Side-chain recognition between a minibinder and an MPN domain-containing protein

The starting design is a 68-residue minibinder that lays two helices against an MPN domain-containing protein from Gammaproteobacteria. Every complex described here is a computed model, and every outcome is a prediction drawn from such models rather than a measurement.

Target sequence: MTQIISIPRTLANRLLTLAQLTPDTEVCGLISNNTEDKYQVYPVNNIANNAHSIFEMDPQQQINAFKLIREKQQTLFAIYHSHPDSDATPSAKDLHDAAYKDTLNIIISLSTEGVLDMRAYFYQQDKIEAVDLIIE

Starting design: MTKKEREKKEMIEKLIKIYKRTSEFHLRLLRRVYKKKLNSKEYKKDVEEVREELIRDLKEDIRNVLAQ

The binder's first helix supplies most of the contacts. Its I18 rests against target T17, Q20 and L21, and its F25 sits among target L16, L116, D117, M118 and I135. Binder K14, R21 and R28 form hydrogen bonds to the target backbone at L21, G114 and L116, respectively. Binder T22 hydrogen-bonds to target Q20, while binder H26 does so to target N13 and also leans on target R9. From the second helix, V50 touches that same arginine and E53 forms a salt bridge with it. This design is the first running best, and each variant is made from, and compared with, the running best of the moment.

1. F25→Y, in the binder's first helix, brings a large predicted loss. The phenylalanine lies in a mostly nonpolar patch formed by target L16, L116, D117, M118 and I135, whereas the tyrosine variant cannot be placed reliably on the target. The two side chains differ only by a hydroxyl, which suggests that the patch lacks either room for that group or a partner to replace the water it would shed. F25 is kept.

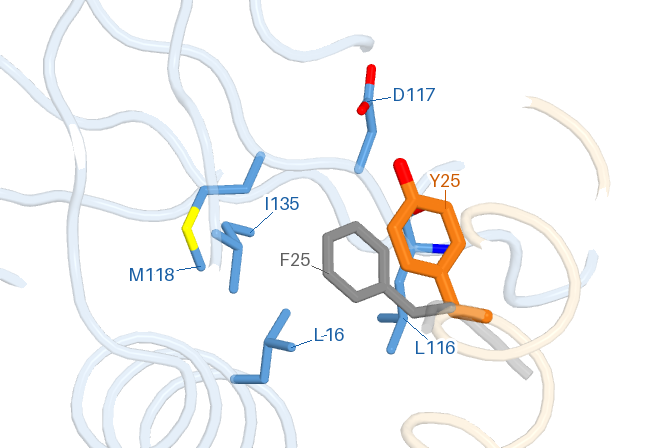
F25→Y laid onto the earlier design's pose, with the old side chain in gray, the new one in orange and target L16, L116, D117, M118 and I135 in blue. Dashes in these pictures mark polar contacts in a single prediction; a bond that most other predictions lack is treated as absent in the text.

2. H26→E, one position along, is predicted to weaken binding. The histidine lies against target R9 and hydrogen-bonds to target N13. With glutamate the binder adopts a different pose, in which the new side chain touches target F66 and forms a salt bridge with target R70. An acid might seem a natural partner for target R9, but it apparently cannot stand in for the ring at the original site. The starting design remains the running best.

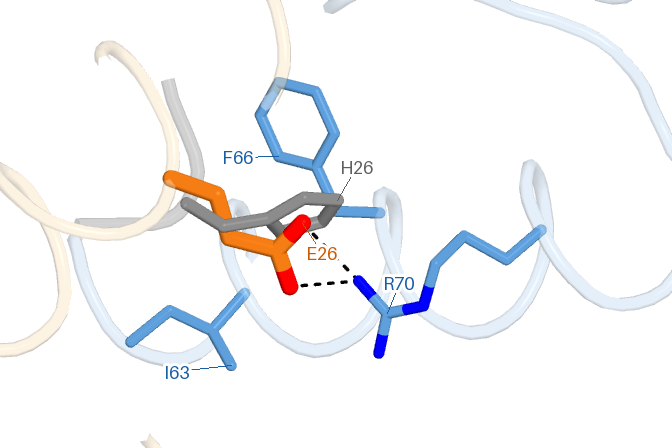
H26→E with the old binder laid onto the new pose, beside target I63, F66 and R70.

3. D57→E, in the second helix, is predicted to be helpful. The aspartate only grazes target N13. Glutamate, longer by one methylene, lies against target T10 and N13 and hydrogen-bonds to the latter. Elsewhere, binder D61 gains a salt bridge with target R14, while binder R32 comes near the like charge of target R119. The added reach probably seats the second helix well enough to outweigh any repulsion. This variant becomes the running best.

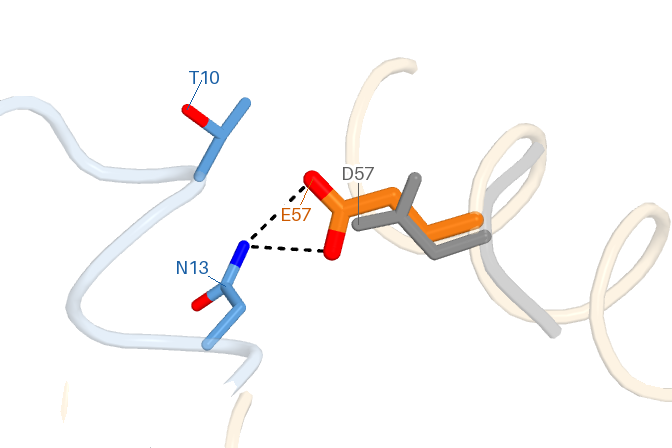
D57→E beside target T10 and N13.

4. E57→V, at the same position, is expected to hurt badly. The glutamate's contacts with target T10 and N13 give way to a model with no dependable binding arrangement. Valine is short, has no side-chain group for hydrogen bonding and branches close to the backbone, which helices tolerate poorly. Any of these features may contribute, and E57 stays.

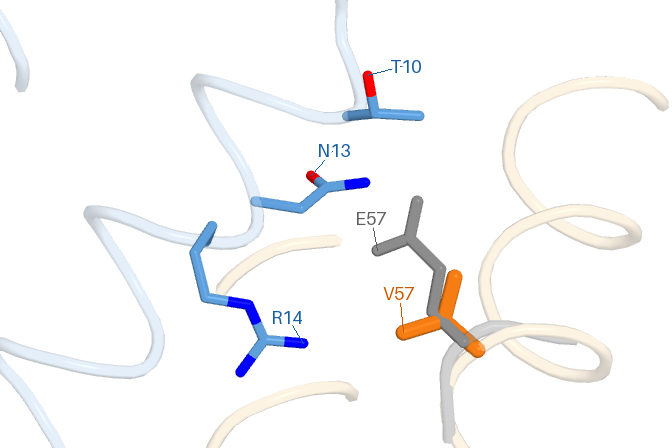
E57→V laid onto the earlier design's pose, with target T10, N13 and R14.

5. L54→F, in the second helix, is far inferior by the score. The leucine just brushes target N13, and the phenylalanine finds no lasting contact with the target. Binder T22 gains contacts with target N13 and L16, but binder E57 no longer rests against N13, and the salt bridge from binder D61 to target R14 is lost. The bulkier ring seems to shift how the helices sit, at the expense of the second. L54 is retained.

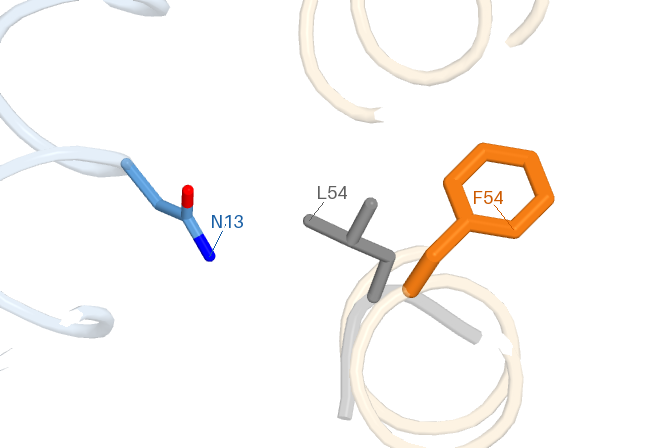
L54→F beside target N13.

6. H26→E, now made on the design carrying E57, is predicted to be very harmful. The histidine again touches target R9 and hydrogen-bonds to target N13, but this time the glutamate variant has no trustworthy placement. Losses in both backgrounds suggest that this spot suits a flat, largely neutral, hydrogen-bonding ring better than a carboxylate. The running best is unchanged.

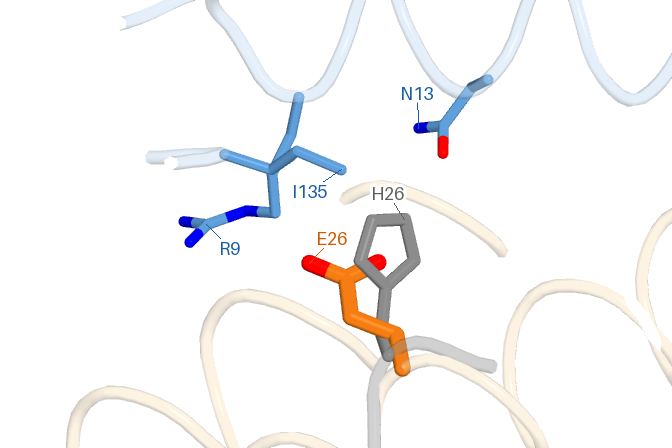
H26→E laid onto the earlier design's pose, with target R9, N13 and I135.

7. K36→G, in the loop between the binder's helices, gives a predicted gain. Neither residue makes a consistent contact with the target, so the interface does not explain the result. Glycine can adopt backbone angles that are costly for other residues and may ease the turn, though that is conjecture. G36 is carried forward with E57.

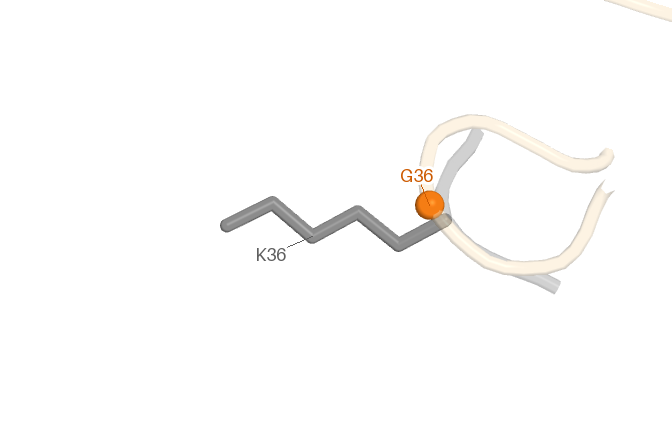
K36→G, with no target residue near enough to be drawn.

8. I18→Q, in the first helix, is predicted to weaken binding greatly. Isoleucine fits against T17, Q20 and L21 on a target helix, and with glutamine the modelled complex becomes uncertain. A branched hydrocarbon can cover the leucine and the nonpolar parts of its neighbours, while a flexible amide would probably pay a price for leaving water to do so. I18 stays.

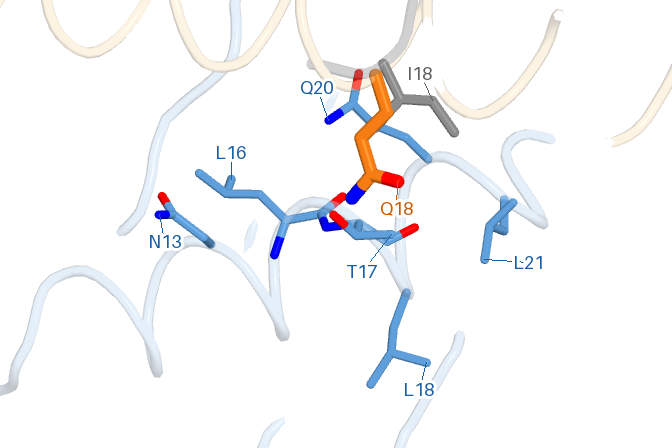
I18→Q laid onto the earlier design's pose, with target residues including T17, Q20 and L21.

9. E53→D, in the second helix, produces a predicted loss. Glutamate forms a salt bridge with target R9 and also touches target T10, whereas aspartate keeps only the salt bridge. The shorter side chain may have to meet the arginine in a less comfortable geometry, so conserving a charge pair need not conserve its value. E53 is kept.

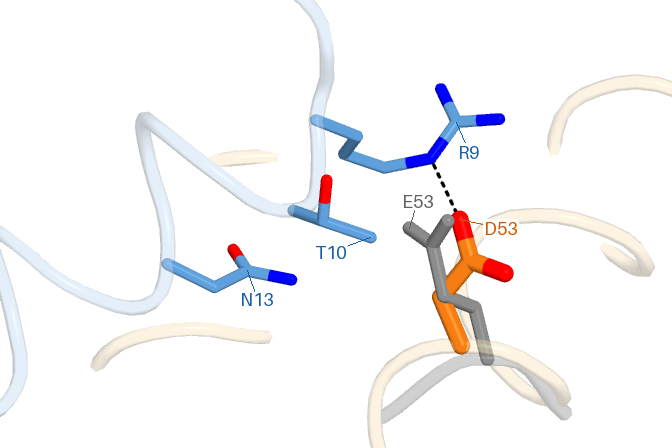
E53→D beside target R9, T10 and N13.

10. I16→H, in the binder's first helix, is predicted to be harmless, leaving the design about level with the running best. Neither side chain engages the target in any sustained way, which probably explains why so marked a change in chemistry matters so little. The mutation is not carried forward.

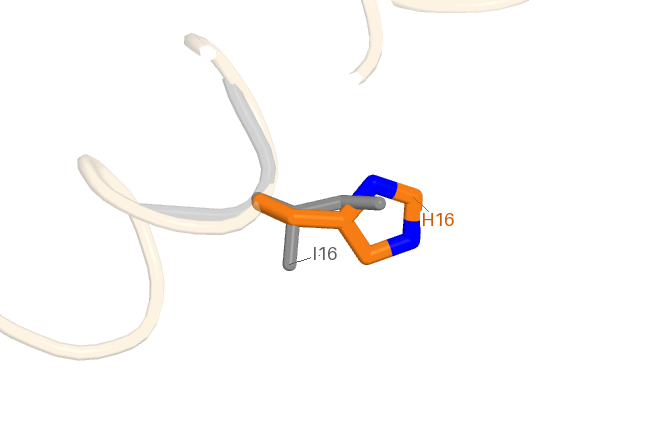
I16→H, with no target residue within drawing range.

11. D61→N, toward the end of the second helix, causes a large predicted loss. Aspartate forms a salt bridge with target R14, while asparagine, similar in size but uncharged, holds no regular contact with the target. Binder E57 also stops resting against target N13. The charge pair therefore appears to secure this end of the helix and to support the contact one turn away. D61 remains.

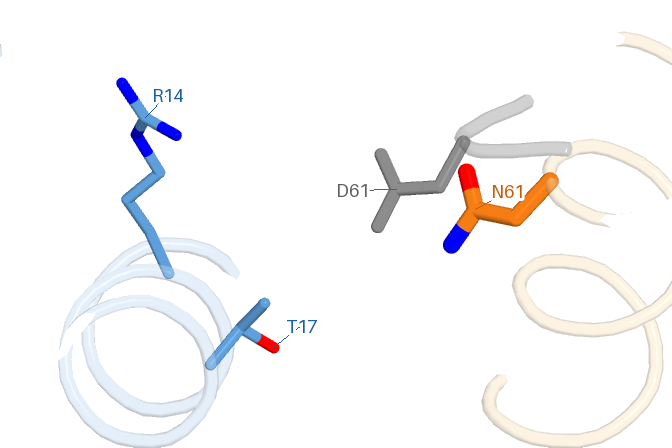
D61→N beside target R14 and T17.

12. E53→Q is expected to hurt severely. The binder's glutamate pairs with target R9 and touches target T10. Glutamine still lies against R9 and hydrogen-bonds to it, but has neither the salt bridge nor the T10 contact. These modest changes do not by themselves explain so large an effect. The running best keeps E53.

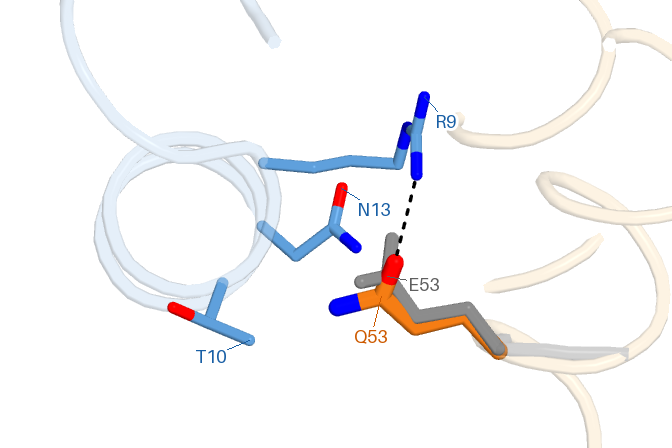
E53→Q beside target R9, T10 and N13.

13. V33→K, late in the first helix, is superior by the score. Neither valine nor lysine is in persistent contact with the target, so no direct interaction accounts for the gain. Lysine generally favors a helix more than valine does and is well suited to water, so the benefit may lie in the binder's own fold. K33 joins G36 and E57 in the running best.

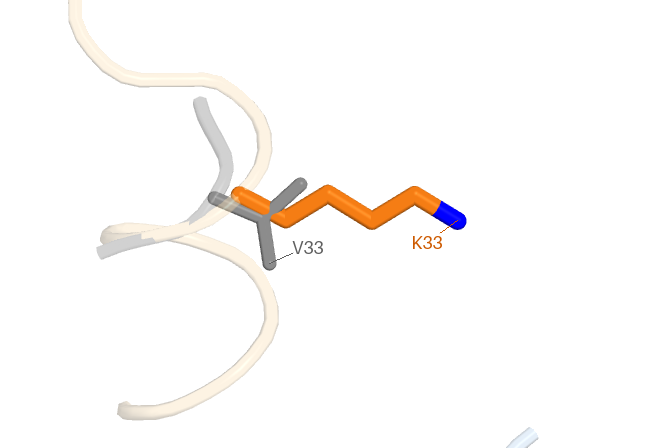
V33→K, with no target residue close enough to appear.

14. E53→M is predicted to leave binding about the same. In the running best, the glutamate forms a salt bridge with target R9, touches target T10 and hydrogen-bonds to target N13. Methionine simply lies along R9, and binder M11 gains a contact with target L21. Nonpolar contact may make up for the lost polar interactions. Since methionine is tolerated where aspartate and glutamine are not, neither charge nor length alone describes this position. The mutation is not adopted.

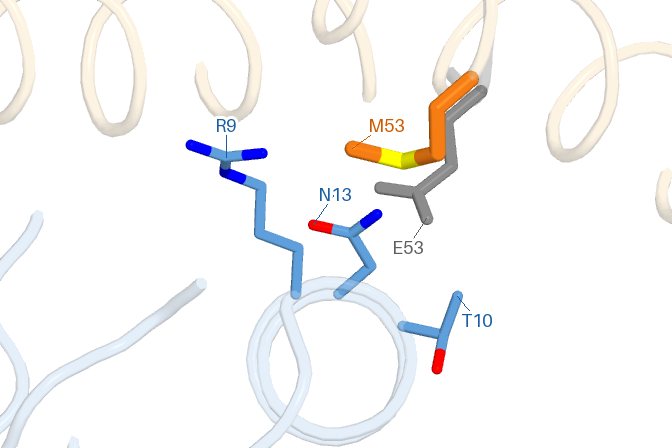
E53→M beside target R9, T10 and N13.

15. E57→L is predicted to be harmful. Leucine still reaches target N13 but gives up the glutamate's hydrogen bond to it and the contact with target T10. Farther off, binder I18 loses touch with target T17, binder E53 with target T10, and binder D61 no longer pairs with target R14. The glutamate's polar tip seems to help set the position of the whole binder, and it is retained.

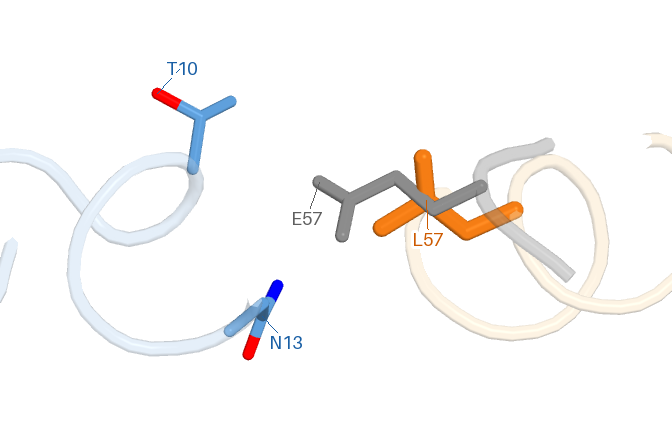
E57→L beside target T10 and N13.

16. E57→I is inferior by the score. Where glutamate meets target T10 and hydrogen-bonds to target N13, isoleucine only skims N13. As with leucine, the contacts of binder I18, E53 and D61 with target T17, T10 and R14, respectively, disappear. Taken together, the variants at this position suggest a need for both reach and a hydrogen-bonding end, since aspartate lacks the first and the hydrocarbons lack the second. E57 stays.

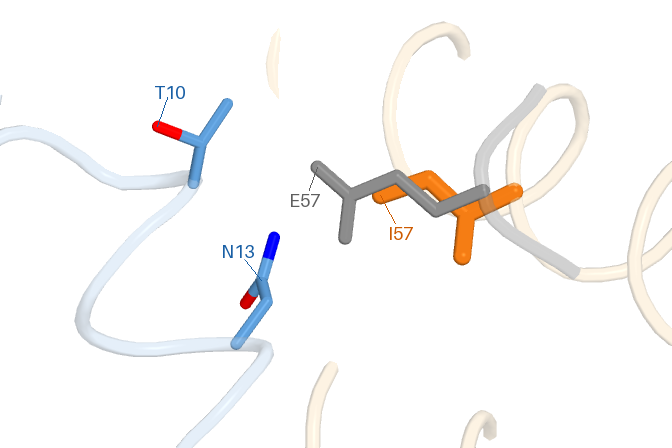
E57→I beside target T10 and N13.

The best design overall is variant 13, which carries V33→K, K36→G and D57→E. It is far superior to the starting design by the score, and its interface is modelled with confidence.

Final design: MTKKEREKKEMIEKLIKIYKRTSEFHLRLLRRKYKGKLNSKEYKKDVEEVREELIRELKEDIRNVLAQ

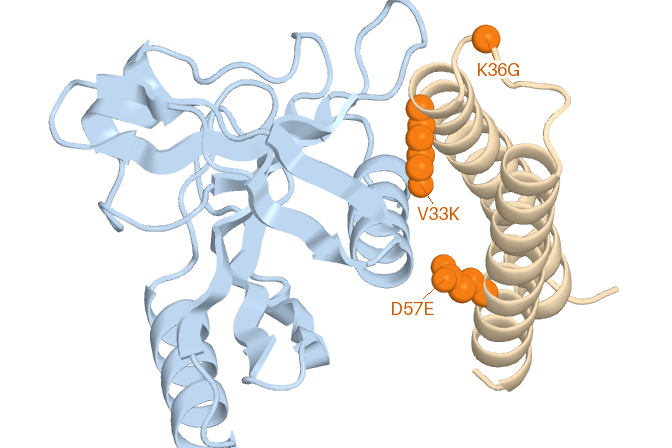
The whole final complex, with the target in pale blue, the binder in pale orange and the side chains changed by V33→K, K36→G and D57→E as orange spheres.

Against this target, the predictions favor a first helix with nonpolar anchors: isoleucine at binder position 18 against target T17, Q20 and L21, and phenylalanine at 25 in the patch around target L16, L116, M118 and I135, with binder L29 also touching I135. They prefer histidine to glutamate at 26, beside target R9 and N13. Binder K14, R21, T22 and R28 add hydrogen bonds around these anchors, and V50 meets target R9, although no variant tests their importance.

On the second helix, the predictions favor a row of acids facing the target's polar helical surface: glutamate at 53 for target R9, with methionine about as good, glutamate at 57 for target T10 and N13, and aspartate at 61 for target R14. Away from the interface they prefer lysine at 33 and glycine at 36. They disfavor adding polar groups at binder positions 18 and 25, an aromatic ring at 54, aspartate or glutamine at 53, a shorter or nonpolar side chain at 57, and removing the charge at 61.